Student: The target is the WapI family immunity protein from Angelakisella massiliensis.

Target sequence: MARVHELTADAFELKLECKTFEEDLEYPVNTILTVSVCSDGFSAVTTMDIGIKALARFSKELWQLYETLSGKARLEEPYGMGDFIEFQAVKWGYIEAAGVLHHKCSQQQLSFKNEFDQTCLRHFAKELFHQYRDYLDR

Starting binder: MEIEELIEKSKDVIEKAYEIFLSESDSEDKEVTVTFQKDEDDLPFVNILFDSDDADVLVQIVFDEKGKGKVAIRSGGKVLYEKEIEED

Here is the predicted structure of the unmutated complex.
């Protein structure tokens, strides 16, 4: 099963690559998520140190957002500089993706905000939910 | 023009979207979701999502900030059809 997940929308690309350390599932941080964003010509690549259950919850919330156009899905680093990615429904039934990502070895950061219709989200949200949902039931 | 009239004038586009959805989906389980947003500060809109296990097609019906009615068909993040709706 591929652990790379991609979202493409107008002027916005998001790619998540997930590596979970299965021997560390009892710890709150057990997953390195590599995040690549391109937003209106600005790009960042960095990592987020997260728990796999947090990614699973984010994935479920994202699928529910796709299905209902309500609520939001937020993935946030619990330690460090507070990097996050957030999706929510906004006016006209559009989805807004927003976030702040910090470079690990410099003072650079990318703050992004993009809007797109829910059909941009289907494949990405479905793939994430199916890949990680079993971690919620454990 | 009011949102009810805009919906009425969008009927052929809604039918077109449904035909596209039927051509793209072989699933036995098909759903339609209609979403409205009504707030005094927001422009009214109607989204009609045709969705199944293997496809989705969205109809967006909106008034822009100038009060023009617009309707679009979207799928996979692409605009398949769009037009402005004119008052008679």
């Amino acid at each position: 099963m591929a652990r790379v997940h991609e979202l493409t929308a107008d002027a916005f690309e998001l790619k998540l690559e997930c590596k979970t350390f299965e021997e560390d599932l009892e710890y709150p941080v057990n997953t390195i998520l590599t995040v690549s964003v391109c937003s209106d010509g600005f790009s960042a690549v960095t990592t987020m140190d997260i728990g796999i259950k947090a990614l699973a919850r984010f994935s479920k919330e994202l699928w529910q957002l796709y299905e209902t156009l309500s609520g939001k899905a937020r993935l946030e680093e619990p330690y460090g500089m507070g990097d996050f990615i957030e999706f929510q429904a906004v006016k006209w039934g559009y989805i807004e993706a927003a976030g702040v990502l910090h470079h690990k070895c410099s003072q650079q950061q990318l703050s992004f905000k993009n809007e797109f219709d829910q059909t941009c989200l289907r494949h990405f949200a479905k793939e994430l939910f199916h890949q990680y949902r079993d971690y919620l039931d454990r | 023009m009011e949102i009810e009239e805009l919906i009425e004038k969008s009927k052929d586009v809604i039918e077109k979207a449904y035909e596209i959805f039927l051509s793209e989906s072989d699933s036995e389980d098909k759903e339609v979701t209609v979403t409205f947003q009504k707030d005094e500060d927001d422009l009214p809109f109607v989204n009609i999502l045709f969705d199944s296990d293997d496809a989705d097609v969205l109809v967006q019906i909106v008034f822009d900030e100038k009060g023009k009615g617009k309707v679009a068909i979207r799928s996979g993040g692409k605009v398949l059809y769009e037009k402005e709706i004119e008052e008679d």

Tutor: Every structure and effect here comes from computer prediction, and none has been confirmed by experiment.

Student: The first step is Q60M, in the binder's third strand, where glutamine only grazes target W92, Y94 and D117. What happens?

Tutor: Predicted affinity rises, and M60 enters the baseline. It packs against target W92 and Y94, probably because a flexible, nonpolar side chain fits aromatic rings better than an amide does.

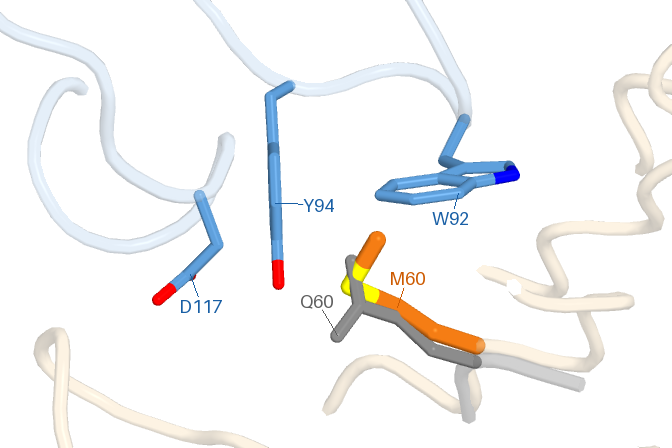
Q60M beside target W92, Y94 and D117, with the old side chain gray, the new one orange and target residues blue. Throughout, dashed lines are the polar contacts of just the one model drawn; only those that persist from model to model count as bonds in the text.

Student: What about T35S, F45A, S52M and M60Q together? T35 touches target L69, F45 lies against target W92 and G93, S52's backbone hydrogen-bonds to target R122, and M60 has those aromatic contacts.

Tutor: The modelled interaction gets much weaker, with no reliable binding pose. Three changes remove nonpolar surface, a plausible cause, though their effects cannot be separated.

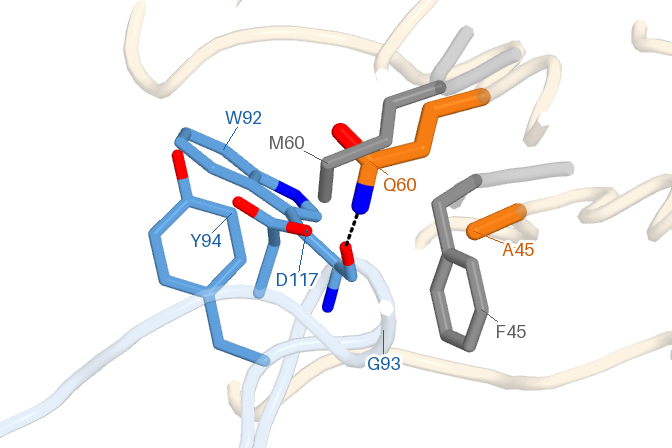
M60Q and F45A near target W92, G93, Y94 and D117.

Student: And L58N with G77Y? L58 rests against target T119, and G77, in a loop, bonds to it through the backbone.

Tutor: The pair is predicted to be very damaging, and the binder cannot be placed with confidence. Asparagine may spoil the packing, or tyrosine may crowd a turn that needs glycine.

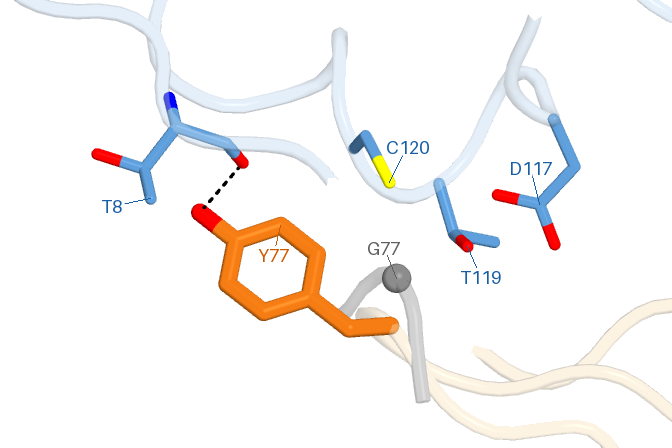
G77Y with target T8, D117, T119 and C120.

Student: Next come K38E, D53F, D54E and S75G. K38 has no lasting contact, D53's backbone bonds to target R122 and K126, and D54 and S75 skim target R122 and T119, respectively.

Tutor: This set underperforms badly in silico. F53 keeps the backbone bonds and packs against target K126, while binder M60 loses target W92. These small shifts hardly explain such a drop.

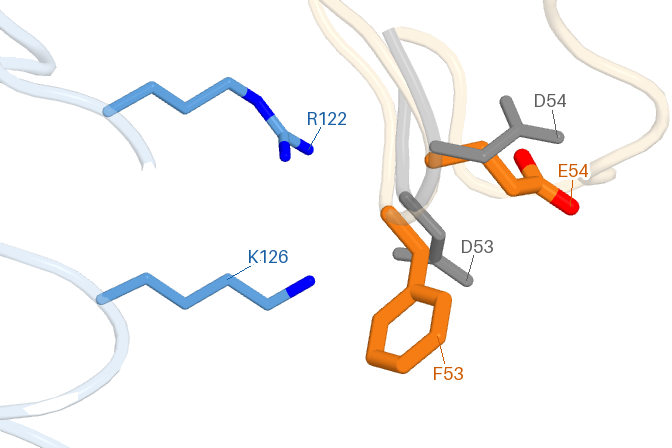
D53F and D54E near target R122 and K126.

Student: How does D56V do? That third-strand aspartate hydrogen-bonds to target Y66 and touches target T119 and R122.

Tutor: Predicted affinity rises sharply, so V56 is kept. The hydrogen bond goes, but the packing remains, and target R122 gains packing from binder D51 and a salt bridge from binder D53. Valine suits strands and probably costs less to bury than a charged group.

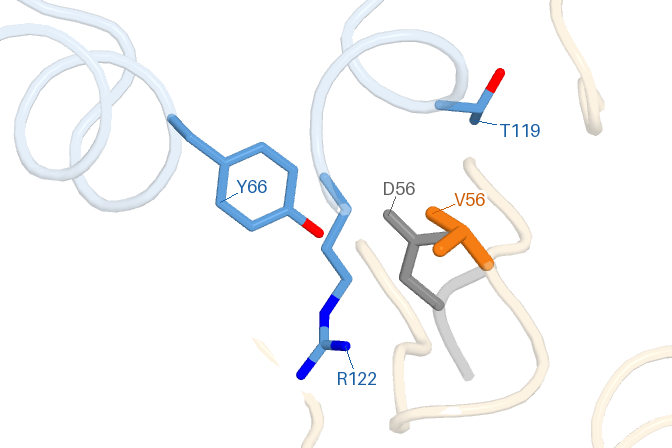
D56V among target Y66, T119 and R122.

Student: Suppose we combine D51N, M60Q, E65M and R74Y. D51, E65 and R74 form salt bridges with target R122, K91 and D117, respectively. D51 also bonds to target Y66, and M60 covers the aromatic pair.

Tutor: The design underperforms severely in silico and has no dependable pose. Removing three charge pairs along with the methionine could explain that, but no single change can be blamed.

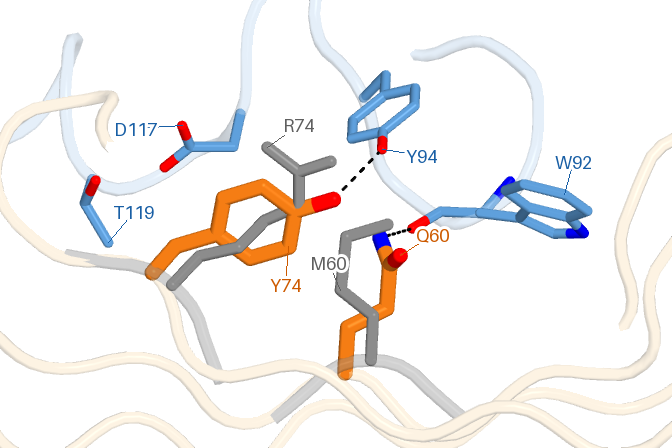
R74Y and M60Q with target W92, Y94, D117 and T119.

Student: What does M60E alone do, where methionine meets target W92 and Y94?

Tutor: Predicted affinity falls steeply. Glutamate scarcely reaches either ring. Binder N47 and F63 also lose hydrogen bonds to target W92, and binder E65 loses its salt bridge. Methionine beats both glutamine and glutamate, suggesting this spot wants a nonpolar side chain.

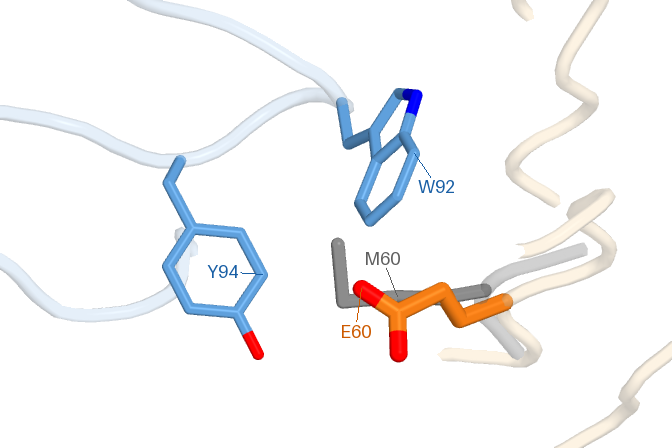
M60E beside target W92 and Y94.

Student: And F63M, in the same strand? F63 bonds to target W92 through its backbone.

Tutor: It is predicted to be tolerated, without improving on the baseline, so F63 stays. The bond survives, as backbone bonds often do. Binder L43 gains contact with target W92, while binder E65 loses its bridge to target K91.

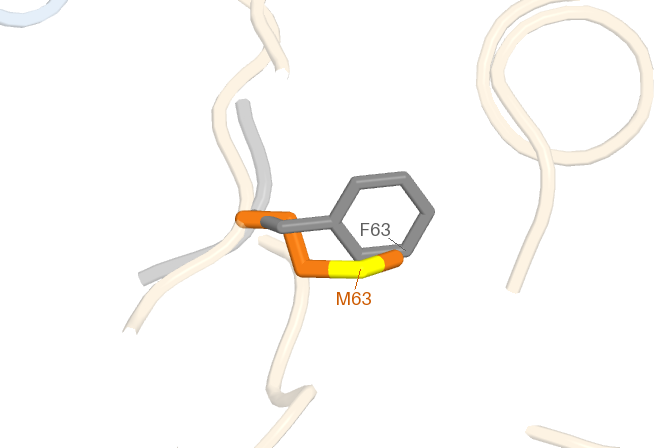
F63M, with no target residue close enough to be drawn.

Student: Now Q37K with V62Y. Q37, in the first strand, brushes target L69, and V62 sits against target W92.

Tutor: The modelled interaction gets stronger, and both are carried forward. K37 hydrogen-bonds to target S70 and the backbone of target T68 and L69. Y62 still packs on target W92, joined by binder E65, which gives up its salt bridge. Lysine's reach or tyrosine's broad ring could account for the gain.

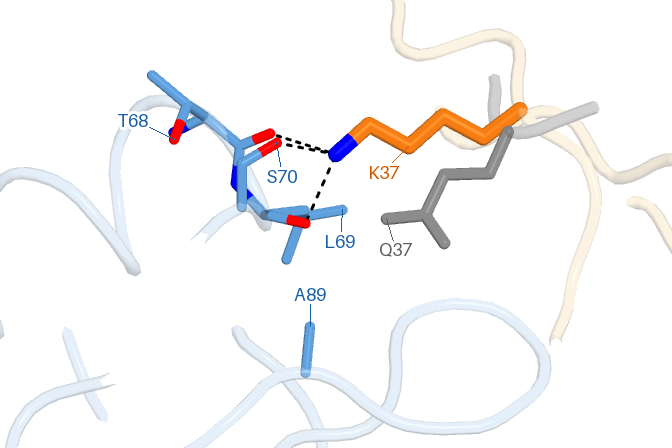
Q37K near target T68, L69, S70 and A89.

Student: What about T35I and F45W? T35 contacts target L69, and F45 contacts target W92 and G93.

Tutor: Predicted affinity is about unchanged, and the baseline stands. I35 adds target T68, W45 adds target L69, and binder E65 regains its bridge. But binder K37 loses all its hydrogen bonds to the target, so gains and losses may cancel.

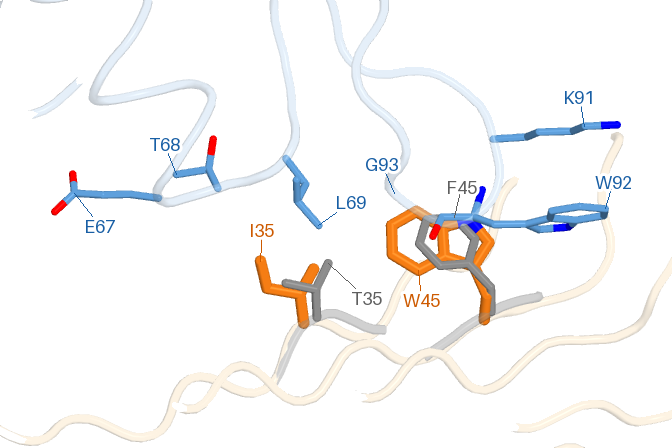
F45W and T35I with target E67, T68, L69, K91, W92 and G93.

Student: Then K37G and E65K? K37 bonds to target T68, L69 and S70, while E65, in a loop, leans on target W92.

Tutor: Together they are predicted to be highly damaging. G37 makes no stable contact, K65 puts a positive charge near target K91, and binder D41 loses its bridge to that lysine. Lost bonds and repulsion may both contribute.

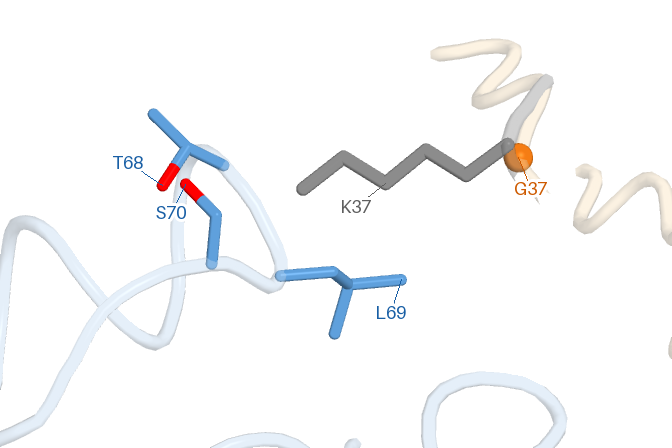
K37G beside target T68, L69 and S70.

Student: How about F63Q, at the residue whose backbone bonds to target W92?

Tutor: It underperforms in silico. That bond persists, but binder K37 loses target S70, and binder D51 and D53 each lose a contact with target R122. Since methionine is tolerated here, a nonpolar side chain may support the binder's own fold.

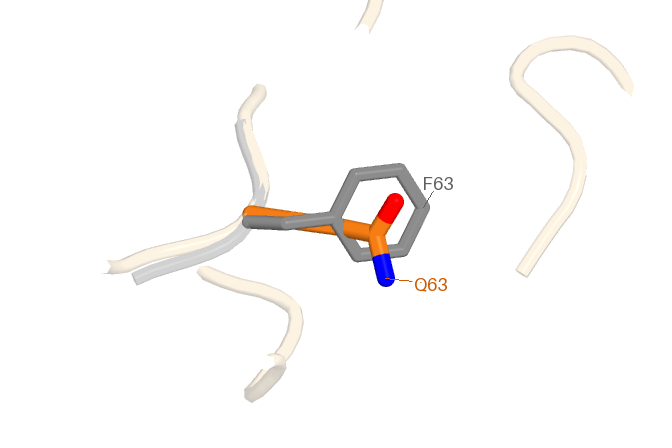
F63Q, with no target residue near enough to appear.

Student: The next step has Y18R, T35I, F36K and L49V. Y18, in a helix, and F36 make no persistent target contact. T35 touches target L69, and L49 packs against target Y66 and Q118.

Tutor: The combination is predicted to be advantageous and becomes the baseline. R18 and K36 stay off the interface, I35 reaches target T68 and L69, and V49 largely withdraws. Binder K37 and F45 now pack on target L69, and binder N47 bonds to target Q118 instead of W92, though a few other polar contacts go. Better packing around that leucine may help, but no change is isolated.

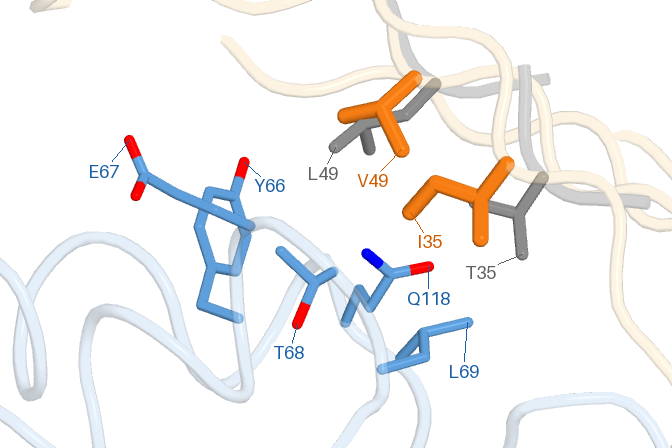
T35I and L49V near target Y66, E67, T68, L69 and Q118.

Student: What happens with F45Q? This second-strand ring now spans target L69, W92 and G93.

Tutor: The modelled interaction gets weaker. Q45 keeps the last two but loses the leucine, and binder M60 and F63 both lose target W92. New hydrogen bonds elsewhere do not compensate, which suggests the ring holds this nonpolar patch together.

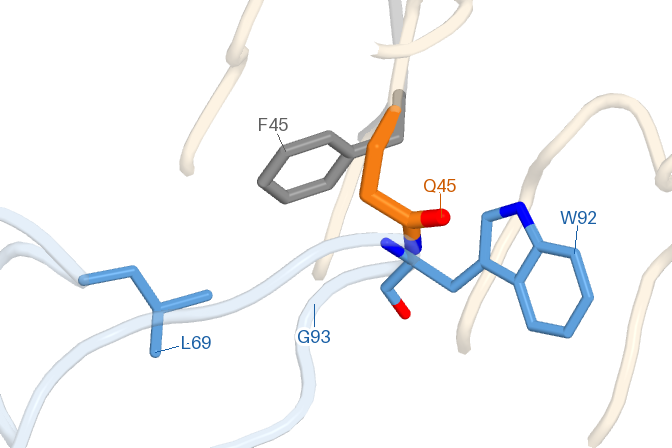
F45Q with target L69, W92 and G93.

Student: And K78R, in the fifth strand, where lysine only just reaches target D117?

Tutor: Predicted affinity holds level, so K78 remains. Arginine carries the same charge and is just as peripheral.

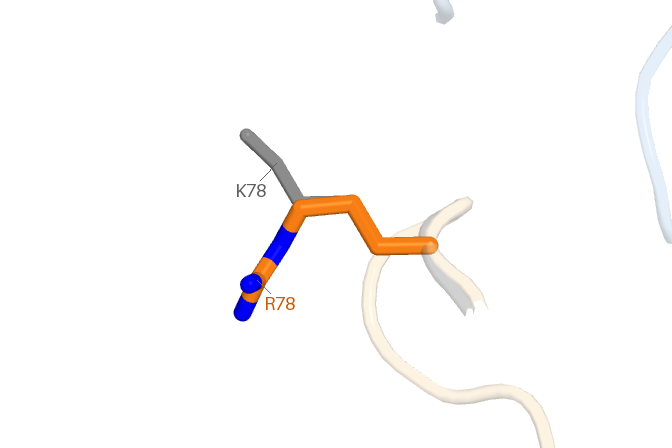
K78R, shown without target residues because none is close enough.

Student: Consider F45L, N47Q, R74M and S75R. F45 covers the nonpolar patch, N47 touches target L69 and bonds to target Q118, R74 pairs with target D117, and S75 grazes target T119.

Tutor: Predicted affinity drops heavily, and no trustworthy pose emerges. Losing the ring and the salt bridge are both plausible causes, but either of the other changes could matter too.

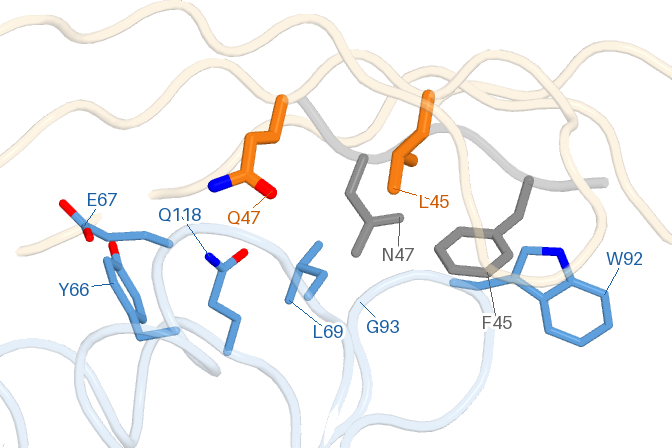
N47Q and F45L with target Y66, E67, L69, W92, G93 and Q118.

Student: What of D53E? This loop aspartate currently forms a salt bridge with target K126.

Tutor: It is predicted to be tolerated, with no real gain, and D53 is retained. Glutamate makes the same bridge, so the loop seems to absorb the extra length.

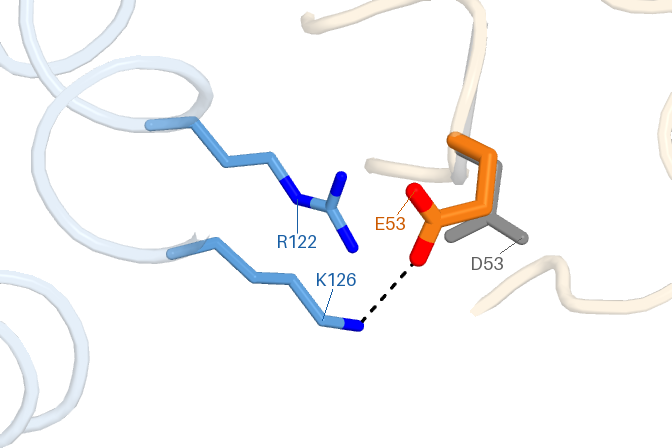
D53E near target R122 and K126.

Student: And N47Q with S75H? N47 contacts target L69 and Q118, and S75 hardly meets target T119.

Tutor: The modelled interaction gets far weaker. Yet Q47 keeps its contacts and adds bonds to the backbone of target W92 and G93, while H75 stays marginal. Binder L58 loses target Q118, but the contacts leave the size of the drop unexplained.

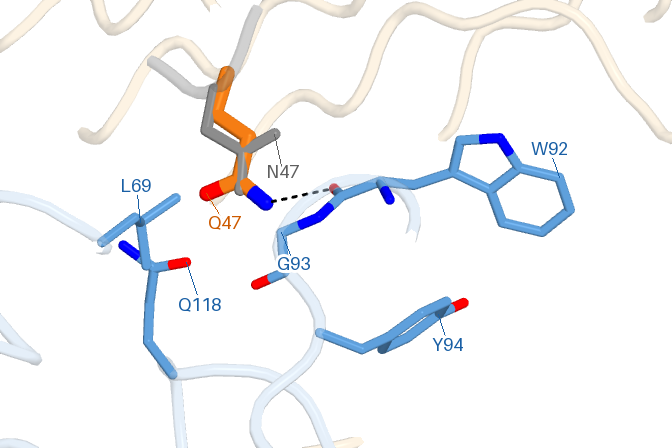
N47Q among target L69, W92, G93, Y94 and Q118.

Student: What about F45L, D53N, L58R and D64I? F45 spans its patch, D53 pairs with target K126, L58 lies against target D117, Q118 and T119, and D64 skims target W92.

Tutor: They underperform by a wide margin in silico. L45 loses steady contact, N53 loses the bridge, and I64 stays marginal. R58 bonds to the backbone of target G93, but of its old partners keeps only target Q118. Binder I35, K37 and D39 shed contacts too, so the damage probably has several sources.

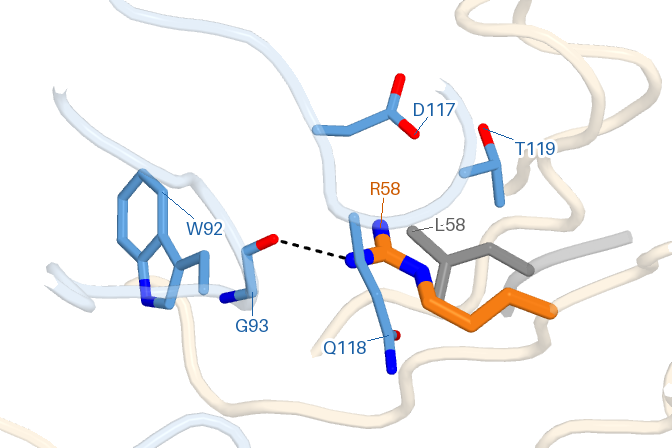
L58R with target W92, G93, D117, Q118 and T119.

Student: Which design comes out best overall?

Tutor: The one carrying Y18R, T35I, F36K, Q37K, L49V, D56V, Q60M and V62Y. It far outperforms the start in silico, with a confidently predicted interface.

Final binder: MEIEELIEKSKDVIEKAREIFLSESDSEDKEVTVIKKKDEDDLPFVNIVFDSDDAVVLVMIYFDEKGKGKVAIRSGGKVLYEKEIEED

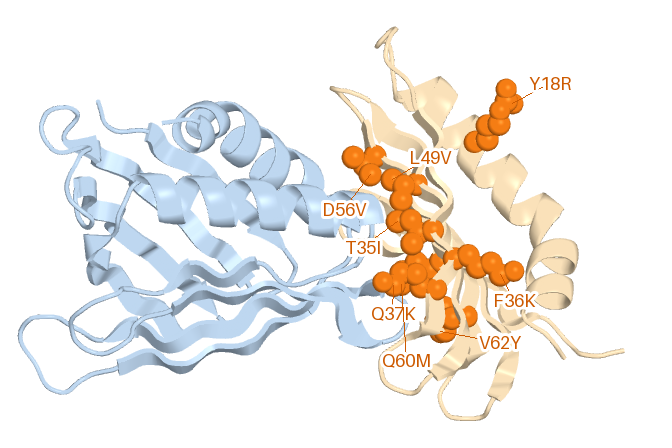
The whole final complex, with the target pale blue, the binder pale orange and side chains that differ from the start as orange spheres.

Student: So what does this target want from a binder?

Tutor: The predictions favor nonpolar cover over target L69, W92 and Y94, from an aromatic ring at binder position 45 and methionine at 60, flanked by I35 and Y62. Against target T119, they favor valine at 56, next to L58. Single changes support positions 45, 56 and 60 most directly, and suggest keeping 63 nonpolar as well.

Around that core, the best model matches charges: binder D51 with target R122, either acid at binder position 53 with target K126, and binder R74 with target D117. Binder K37 and N47 supply hydrogen bonds to target S70 and Q118, while the backbone of G76 and G77 holds target T119.

The predictions argue against polar replacements at binder positions 45, 60 and 63, and against aspartate at 56. Lysine at 65, bulk at 77, and replacing N47, L58 or S75 also look risky, though these appear only in combinations. Extra hydrogen bonds alone do not guarantee higher predicted affinity.